# Side-chain replacements in an antibody Fv against a DUF5666 domain-containing protein

The target was a DUF5666 domain-containing protein from Hyphomonadaceae.

Target sequence: MLRSAILGAAFLGLAAPALATTFTFETAKPVDDSRVTVIGTVWTCEGTVCTGDMDRKKVTLRDCKKIAKKTGEITSFKNDKYELSAEDIETCKASARD

Starting Fv: VH: QVQLQESGPGLVKPSETLSLTCTVSGFSVSNKFLHWVRQAPGKGLEWLGVILSNLPLHYNTPFTSRLTISVDTSKNQFSLKLSSVTAADTAVYYCARSDDNALAHWGQGTLVTVSS VL: EIVLTQSPDFQSVTPKEKVTITCRASQSIEKYLHWYQQKPDQSPKLLIKHASESLSGIPSRFSGSGSGTDFTLTINSLEAEDAATYYCQQGFRYPLTFGQGTKLEIK

Structure prediction before any mutation:
């Protein structure tokens, strides 16, 4: 006697994959590498602007700090709905690598 | 093998919208830094703006209220719209792709004349 | 906005001579300066990037130098085909900007 629990679990897995959201960060100085890997994402960079897709809803100070340690001082971090506050950007700058 | 080619009307009336399309081959418009640059007859190069995928990253200051750059990934094209044109907008218009903010790949250019 | 000023605006030059074109930036752009050649009725062509990086397909007589605010494009032993207008461009920060151009003619 085999239960249909496997079929039920397959049907309960109805959730579509979360869509990645495009994030942009800006740096105080140009980023030399055209591709930067940080926080599990490959960022496409030219000059002071980098963009990448993350499976997240909003920007966080924690992520800003990790980016700043890799790329140097951050002046902006945002997506289409959320932008890191000016206060958090100032806090993030303290984590920047020179 | 990387190629860009501008297309659109060569003549536009004052106050109307200048509309150009850049068709690319040898690469996808996705995840590329794509630019518009113009050159008035006998004058220097003027950078207009840049787009990455569907995200306009920057428009040059004089054009922020009139310029729209967009991408059509299904056609592998990106476009320029410049509203409310005057004779001062008469120029050769170039589409270009950059690597490290150096414009390594250019279209052939298309002259757009703004005249009554 | 970063302003680039080229010198000279115009130069008439004998073949085989060394030509020097300068570009001065209104603020430091580190090494993020690029040079272009534009022949009549043609698109600009990238010659040098990052102040001094050589590019495939560009004759070795073209070289670049400088950093910060002062940059130089050098053409060693000018050839007739080098008659063109030359532009510098900064890639340090948006908006990207060009110098006003330097027109070289052959005597």
């Amino acid at each position: 006697m085999l239960r249909s629990a496997i079929l039920g679990a397959a049907f309960l897995g109805l959730a579509a994959p979360a869509l990645a959201t495009t994030f942009t960060f800006e740096t105080a100085k140009p980023v030399d590498d055209s591709r930067v890997t940080v926080i599990g994402t490959v960022w496409t960079c030219e000059g002071t602007v980098c963009t990448g897709d993350m499976d997240r809803k909003k920007v966080t100070l924690r992520d800003c700090k990790k980016i700043a340690k890799k790329t140097g001082e951050i002046t902006s971090f945002k997506n289409d709905k959320y932008e890191l506050s000016a206060e958090d950007i100032e806090t993030c700058k303290a984590s920047a690598r020179d | 093998q990387v190629q860009l080619q501008e297309s659109g009307p060569g003549l536009v009336k004052p106050s109307e919208t200048l509309s150009l399309t850049c068709t690319v081959s040898g690469f996808s418009v996705s995840n590329k830094f794509l630019h518009w640059v113009r050159q008035a007859p006998g004058k220097g190069l003027e950078w207009l703006g840049v787009i990455l995928s569907n995200l306009p990253l920057h428009y040059n200051t004089p054009f922020t209220s009139r310029l729209t750059i967009s991408v059509d990934t299904s056609k592998n094209q990106f476009s320029l719209k410049l509203s409310s044109v005057t004779a001062a907008d008469t120029a050769v218009y170039y589409c270009a792709r950059s690597d490290d903010n150096a414009l390594a790949h250019w279209g052939q250019g298309t002259l757009v004349t703004v005249s009554s | 906005e970063i302003v680039l000023t080229q010198s000279p605006d115009f130069q008439s030059v004998t073949p085989k001579e060394k030509v020097t074109i300068t570009c001065r930036a209104s603020q430091s752009i580190e090494k993020y300066l690029h040079w272009y050649q534009q022949k009549p009725d043609q698109s600009p062509k990238l010659l040098i990037k990052h102040a001094s990086e050589s590019l495939s397909g560009i004759p070795s007589r073209f070289s670049g130098s400088g950093s910060g605010t002062d940059f130089t494009l050098t053409i060693n032993s000018l050839e007739a085909e080098d008659a063109a207008t030359y532009y510098c461009q900064q890639g340090f920060r948006y908006p990207l900007t060009f110098g006003q151009g330097t027109k070289l003619e052959i005597k």

Binding was never measured, and all structures and outcomes described here were computed by structure prediction.

## The CDR3 loops and target residues 46 to 49

The modeled complex suggested that replacing heavy asparagine 101 with lysine and light glycine 91 with valine (numbered sequentially along each chain) loosened binding relative to the starting Fv. Heavy Asn101, in CDR-H3, had rested against target Glu46 and made a backbone hydrogen bond to it, while light Gly91, in CDR-L3, had only grazed target Gly47. The variant could not be placed reliably, so there was no evidence that lysine paired with the glutamate. The starting Fv remained the working design.

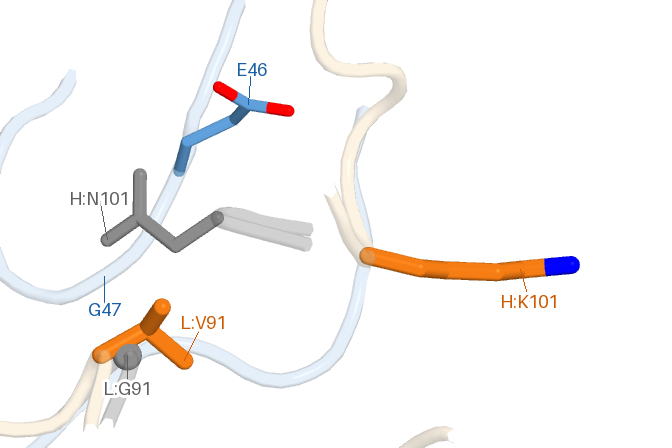
Heavy asparagine 101 to lysine and light glycine 91 to valine, overlaid on the earlier pose near target Glu46 and Gly47, with old side chains gray, new ones orange and target residues blue. These views use one predicted model apiece and draw its polar contacts as dashes; the description keeps to bonds found in a majority of the models.

For the variant combining heavy leucine 57 to lysine with light tyrosine 94 to tryptophan, the interface was predicted to bind worse. Heavy Leu57 in CDR-H2 and light Tyr94 in CDR-L3 had both packed against Val49, on a target strand. The new contacts were uncertain, but either a charge or a larger ring may have fitted poorly around this small hydrophobic side chain.

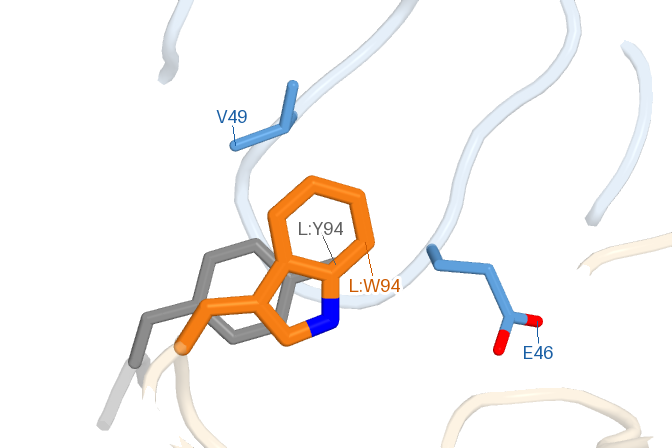
Light tyrosine 94 to tryptophan, with target Glu46 and Val49.

On this prediction, changing light tyrosine 94 to alanine would make binding weaker. No dependable pose emerged, but a methyl group probably could not cover target Val49 as the aromatic ring had. Because the replacement was made alone, it tied the loss to this side chain.

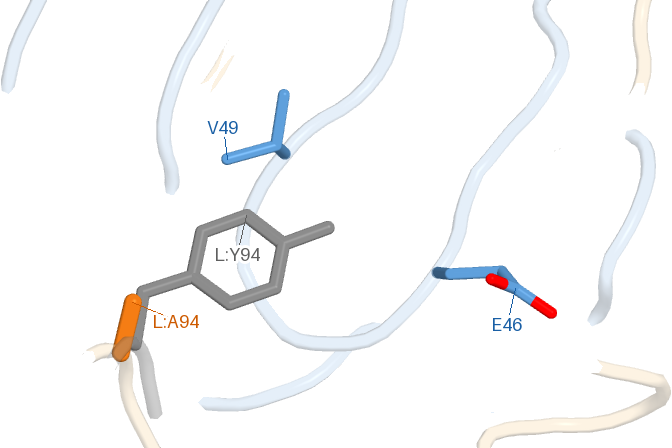
Light tyrosine 94 to alanine, overlaid on the earlier pose near target Glu46 and Val49.

## The heavy-chain loops and their light-chain neighbors

After the replacements heavy asparagine 31 to tyrosine and heavy phenylalanine 33 to tyrosine, the Fv was expected to hold the target more loosely than the working design did. Within CDR-H1, Asn31 had scarcely reached target Thr44, whereas Phe33 had lain across target Thr44, Cys45 and Glu46. An added hydroxyl might have disturbed that packing, although the variant's geometry was unresolved and the bulkier residue at heavy 31 could also have been responsible.

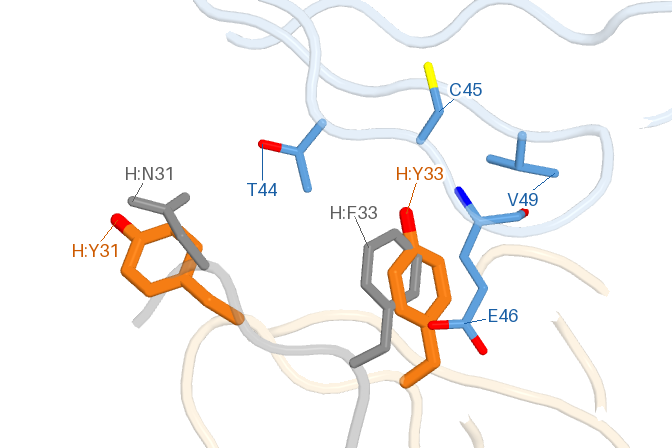
Heavy phenylalanine 33 to tyrosine and heavy asparagine 31 to tyrosine, with target Thr44, Cys45, Glu46 and Val49.

Modeling suggested that heavy leucine 52 to aspartate, together with light phenylalanine 92 to leucine, loosened binding. Heavy Leu52 in CDR-H2 had contacted target Thr51, and light Phe92 in CDR-L3 had rested on target Pro30. Aromatic rings pack well against proline, and a carboxylate is costly to bury, so either replacement was a plausible cause. Neither new side chain could be located with confidence.

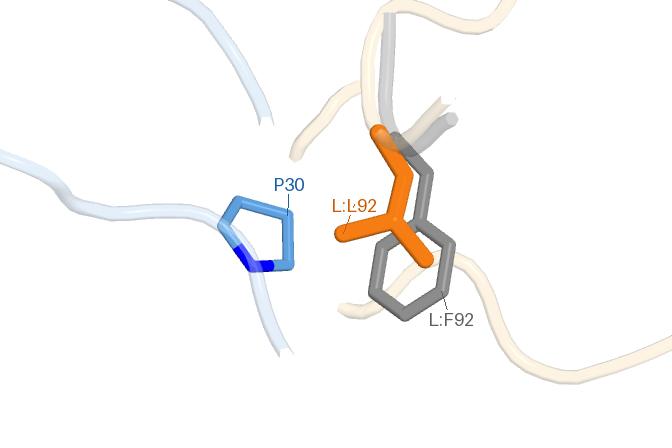
Light phenylalanine 92 to leucine, overlaid on the earlier pose near target Pro30.

With heavy phenylalanine 33 changed to aspartate and heavy asparagine 101 to arginine, the computed interface bound worse. Both original residues had touched target Glu46, and the variant had no well-defined pose. Aspartate would have removed a broad packing surface and brought negative charge toward the glutamate. Any attraction offered by arginine was apparently not enough to yield a net gain.

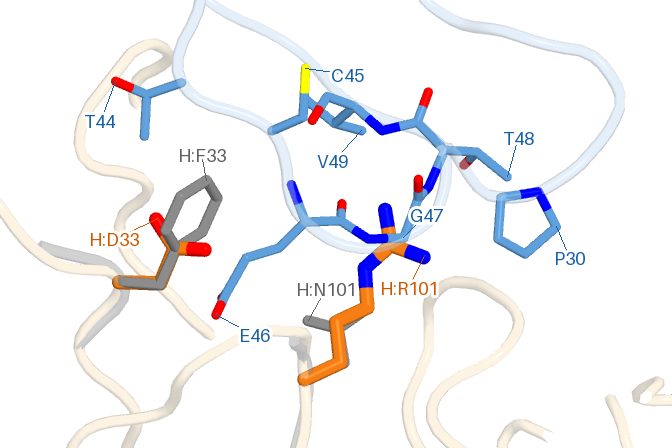
Heavy asparagine 101 to arginine and heavy phenylalanine 33 to aspartate, overlaid on the earlier pose near target Pro30 and Thr44 through Val49.

Changing heavy serine 98 to arginine and light tyrosine 94 to lysine was predicted to make binding weaker. Heavy Ser98 in CDR-H3 had hydrogen-bonded to target Glu46, and light Tyr94 had covered target Val49. The new contacts could not be assigned. Arginine may have been too long for the serine's site, or lysine a poor substitute for the ring.

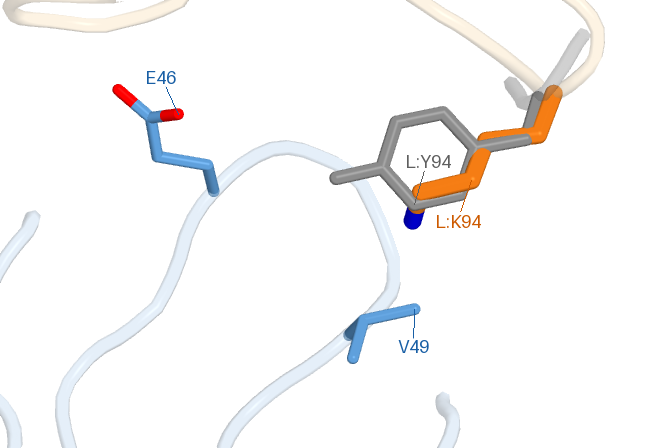
Light tyrosine 94 to lysine, overlaid on the earlier pose near target Glu46 and Val49.

After heavy aspartate 100 was changed to glycine and light tyrosine 94 to phenylalanine, the modeled Fv held the target more loosely than the working design did. Heavy Asp100 in CDR-H3 had made a backbone hydrogen bond to target Glu46, and light Tyr94 had packed against target Val49. In principle the new residues could preserve both interactions, so the old contacts did not explain the loss, and the new ones were undetermined.

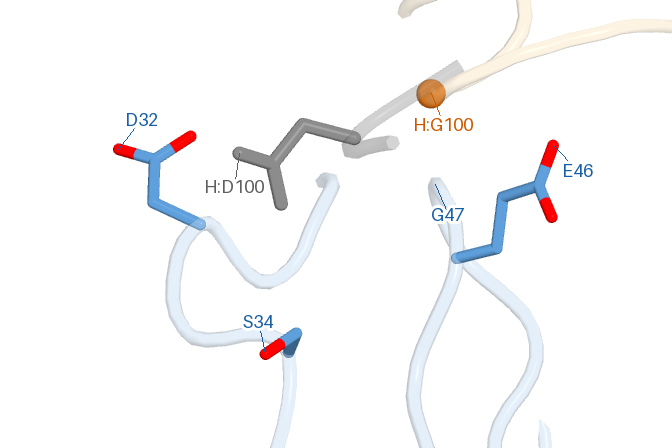
Heavy aspartate 100 to glycine, with target Asp32, Ser34, Glu46 and Gly47.

The modeled complex suggested that heavy aspartate 100 to glycine, made alone, tightened binding. Glycine kept the backbone hydrogen bond to target Glu46, and the pose shifted. Heavy His58 gained packing and a hydrogen bond with target Glu26, heavy Phe33 exchanged target Thr44 and Cys45 for Val49, and heavy Asn101 stopped packing against target Glu46. Removing a carboxylate near an acidic target residue, or freeing the backbone, may have allowed a better fit. This variant became the working design. By comparison, phenylalanine at light 94 appeared to have been the liability in the preceding pair.

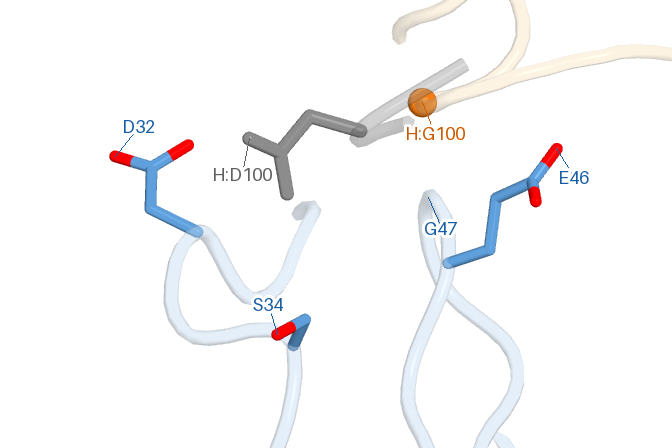
Heavy aspartate 100 to glycine, shown beside target Asp32, Ser34, Glu46 and Gly47.

## The light-chain loops

For the light tyrosine 32 to isoleucine variant, the interface was predicted to bind far worse. Light Tyr32 in CDR-L1 had packed against Pro30 and Asp32 in a target loop and had hydrogen-bonded to that aspartate. Isoleucine offers neither a flat ring nor a hydroxyl, which probably accounted for the large loss, although its own placement was uncertain.

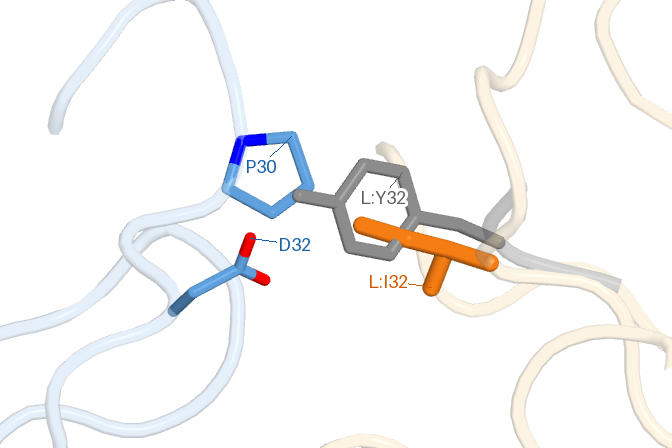
Light tyrosine 32 to isoleucine, overlaid on the earlier pose near target Pro30 and Asp32.

According to the prediction, light phenylalanine 92 to leucine would by itself make binding weaker. In the working design the ring lay against target Lys29 and Pro30. The variant gave no trustworthy pose, but the result implied that hydrophobicity alone was insufficient and that the broad aromatic face mattered.

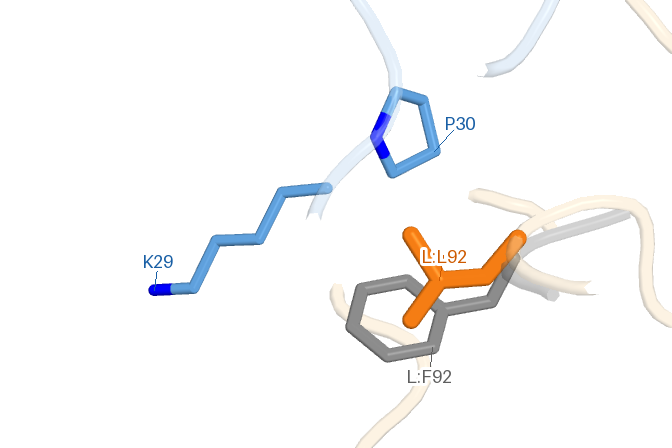
Light phenylalanine 92 to leucine, overlaid on the earlier pose near target Lys29 and Pro30.

After the single replacement light tyrosine 94 to lysine, the Fv was expected to hold the target much more loosely than the working design did. Where the lysine lay was unclear. As with alanine, the ring that had covered target Val49 was gone, and a charge beside that nonpolar residue may have added a desolvation cost.

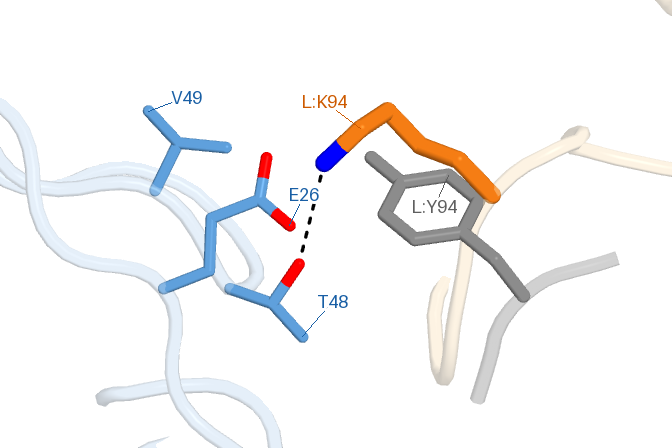
Light tyrosine 94 to lysine, with target Glu26, Thr48 and Val49.

The model indicated that light lysine 31 to arginine loosened binding. Light Lys31 in CDR-L1 had formed a salt bridge with target Asp32. Arginine retained the positive charge, so its longer reach or wider tip may have fitted less well, but the structure was too uncertain to confirm this.

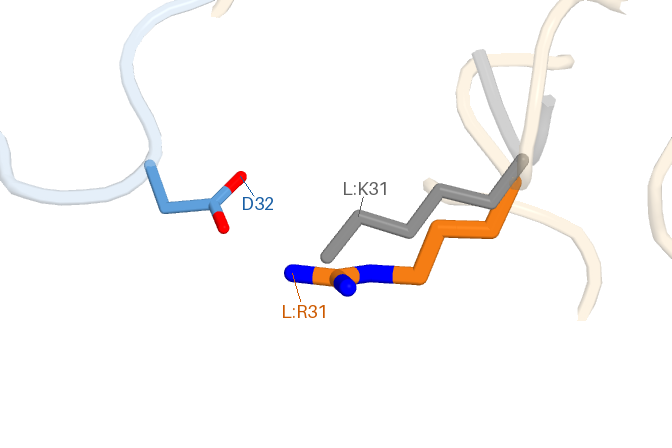
Light lysine 31 to arginine, with target Asp32.

## Both chains across the target strands and adjoining loops

For the variant combining heavy leucine 55 to isoleucine with light glycine 91 to phenylalanine, the interface was predicted to bind far better. Heavy Leu55 in CDR-H2 had only brushed target Thr24, whereas isoleucine packed against target Thr22. Light Gly91 had made marginal contact with target Pro30, whereas phenylalanine lay against target Glu46.

Elsewhere, heavy Phe33 returned from target Val49 to Thr44 and Cys45, and heavy Asn101 gained a hydrogen bond to the backbone of target Gly47. Heavy Gly100 lost its backbone hydrogen bond to target Glu46, but a close approach of like charges between heavy Asp99 and that glutamate also disappeared. Fuller packing and reduced repulsion were plausible reasons for the gain, which could not be assigned to either replacement alone. Both were carried into the working design.

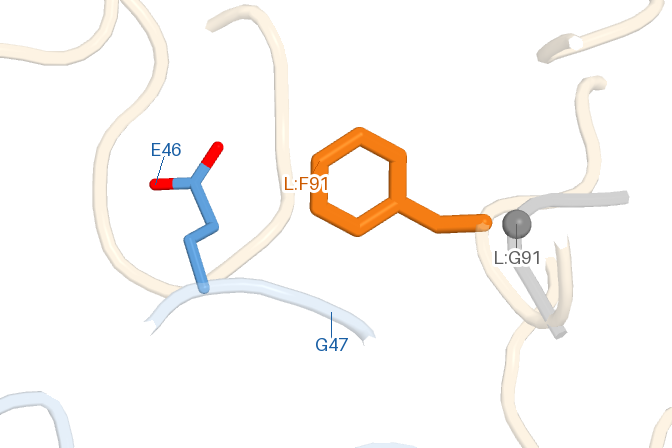
Light glycine 91 to phenylalanine, with target Glu46 and Gly47.

On this prediction, light tyrosine 32 to glutamate would make binding much weaker. The tyrosine had still been packing against target Pro30 and Asp32 and hydrogen-bonding to the latter. No reliable arrangement was found for glutamate, which may have repelled the target aspartate. Since neutral isoleucine had also fared very poorly, loss of the tyrosine's own contacts was the simplest shared explanation.

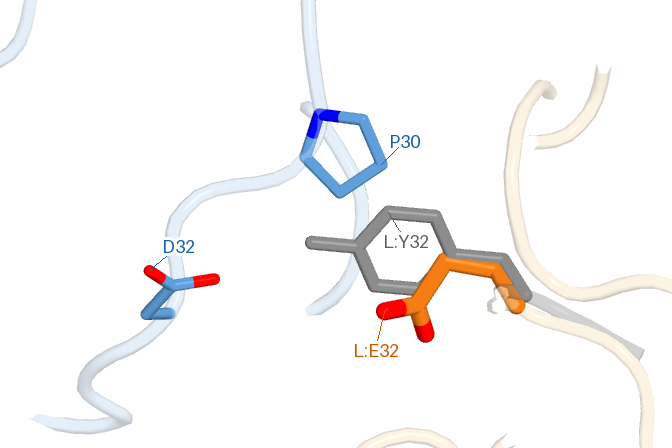
Light tyrosine 32 to glutamate, with target Pro30 and Asp32.

Following heavy leucine 57 to phenylalanine and light phenylalanine 92 to asparagine, the computed hold on the target was far looser than that of the working design. Heavy Leu57 had contacted target Val49, and light Phe92 had contacted target Pro30. Losing the light-chain ring had already proved unfavorable in the model, but crowding at heavy 57 could also have contributed. The poorly defined complex did not separate these possibilities.

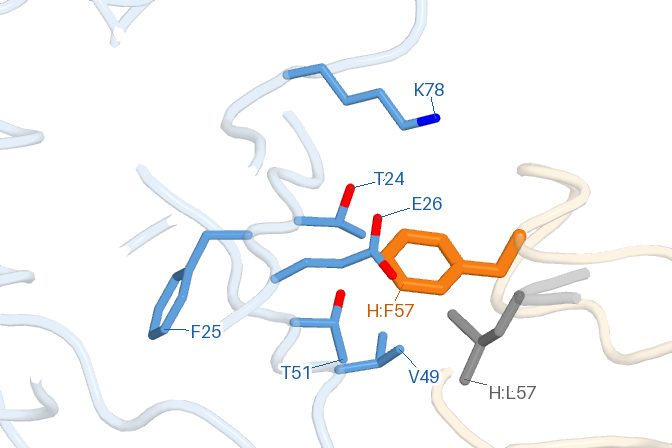
Heavy leucine 57 to phenylalanine, with target Thr24, Phe25, Glu26, Val49, Thr51 and Lys78.

Modeling suggested that heavy phenylalanine 33 to arginine, with light phenylalanine 91 to histidine, greatly loosened binding. Both rings had packed against target Glu46, with heavy Phe33 also covering target Thr44 and Cys45. The new contacts were unknown. The result was consistent with a need for nonpolar packing along the glutamate's carbon chain, which these more polar residues may not have supplied.

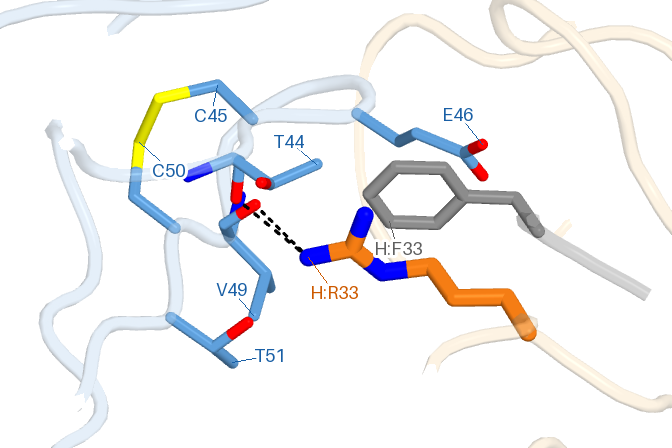
Heavy phenylalanine 33 to arginine, with target Thr44 through Glu46 and Val49 through Thr51.

For the variant pairing heavy leucine 52 to glycine with light tyrosine 94 to phenylalanine, the interface was predicted to bind better. Heavy Leu52 had packed against target Thr44 and Thr51, while glycine hardly reached Thr51. However, the adjacent heavy Ser53 gained packing and a hydrogen bond with that threonine. Light Phe94 kept the contact with target Val49, which heavy Phe33 now shared.

Removing the leucine may have let CDR-H2 settle closer to the strand. Phenylalanine at light 94 had been unfavorable in an earlier background, so either its effect depended on its surroundings or its cost was outweighed here. Both replacements were retained.

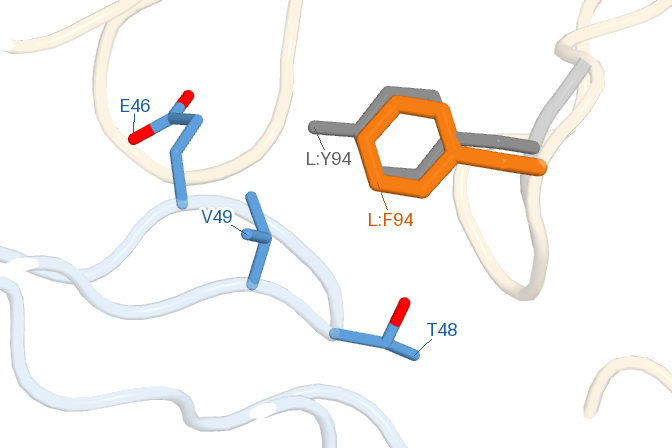
Light tyrosine 94 to phenylalanine, with target Glu46, Thr48 and Val49.

## The whole interface

This last variant ranked best overall and was predicted to bind far better than the starting Fv, with a confidently modeled interface. It carried heavy leucine 52 to glycine, leucine 55 to isoleucine and aspartate 100 to glycine, together with light glycine 91 to phenylalanine and tyrosine 94 to phenylalanine.

Final Fv: VH: QVQLQESGPGLVKPSETLSLTCTVSGFSVSNKFLHWVRQAPGKGLEWLGVIGSNIPLHYNTPFTSRLTISVDTSKNQFSLKLSSVTAADTAVYYCARSDGNALAHWGQGTLVTVSS VL: EIVLTQSPDFQSVTPKEKVTITCRASQSIEKYLHWYQQKPDQSPKLLIKHASESLSGIPSRFSGSGSGTDFTLTINSLEAEDAATYYCQQFFRFPLTFGQGTKLEIK

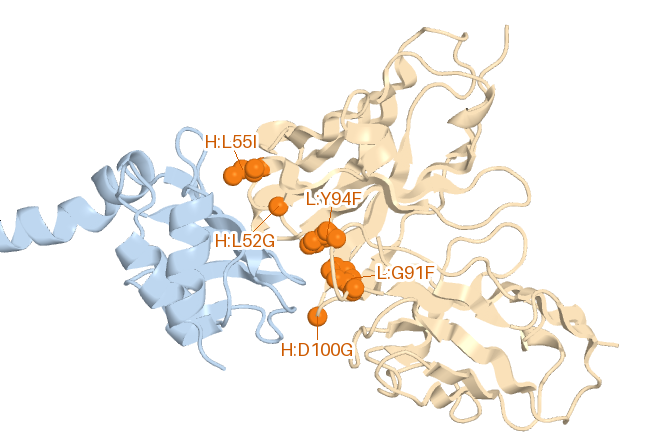
The final complex, with the target pale blue, the Fv pale orange and side chains that differ from the start as orange spheres.

Around target Glu46, the predictions favored hydrogen bonds flanked by aromatic packing. Heavy Ser98 and the backbone of heavy residues 99 to 101 supplied the bonds, with glycine preferred to aspartate at heavy 100, while heavy Phe33 and light Phe91 supplied the rings. Target Val49 was best served by a hydrophobic cover of heavy Phe33, heavy Leu57 and tyrosine or phenylalanine at light 94, depending on context. CDR-H2 extended the interface across the strands, where heavy Ser53, next to Gly52, met target Thr51, heavy Ile55 met target Thr22, and heavy His58 met target Glu26.

At the target loop, the predictions favored light Tyr32 and Phe92 against Pro30, with the tyrosine also hydrogen-bonding to target Asp32. Complementary charges lay on either side, pairing light Glu30 with target Lys29 and light Lys31 with target Asp32. The clearest changes to avoid were removing the rings at light 32, 92 or 94 and exchanging light Lys31 for arginine. Every variant that introduced lysine or arginine at a position contacting target Glu46 was also predicted to bind worse, although each carried a second replacement.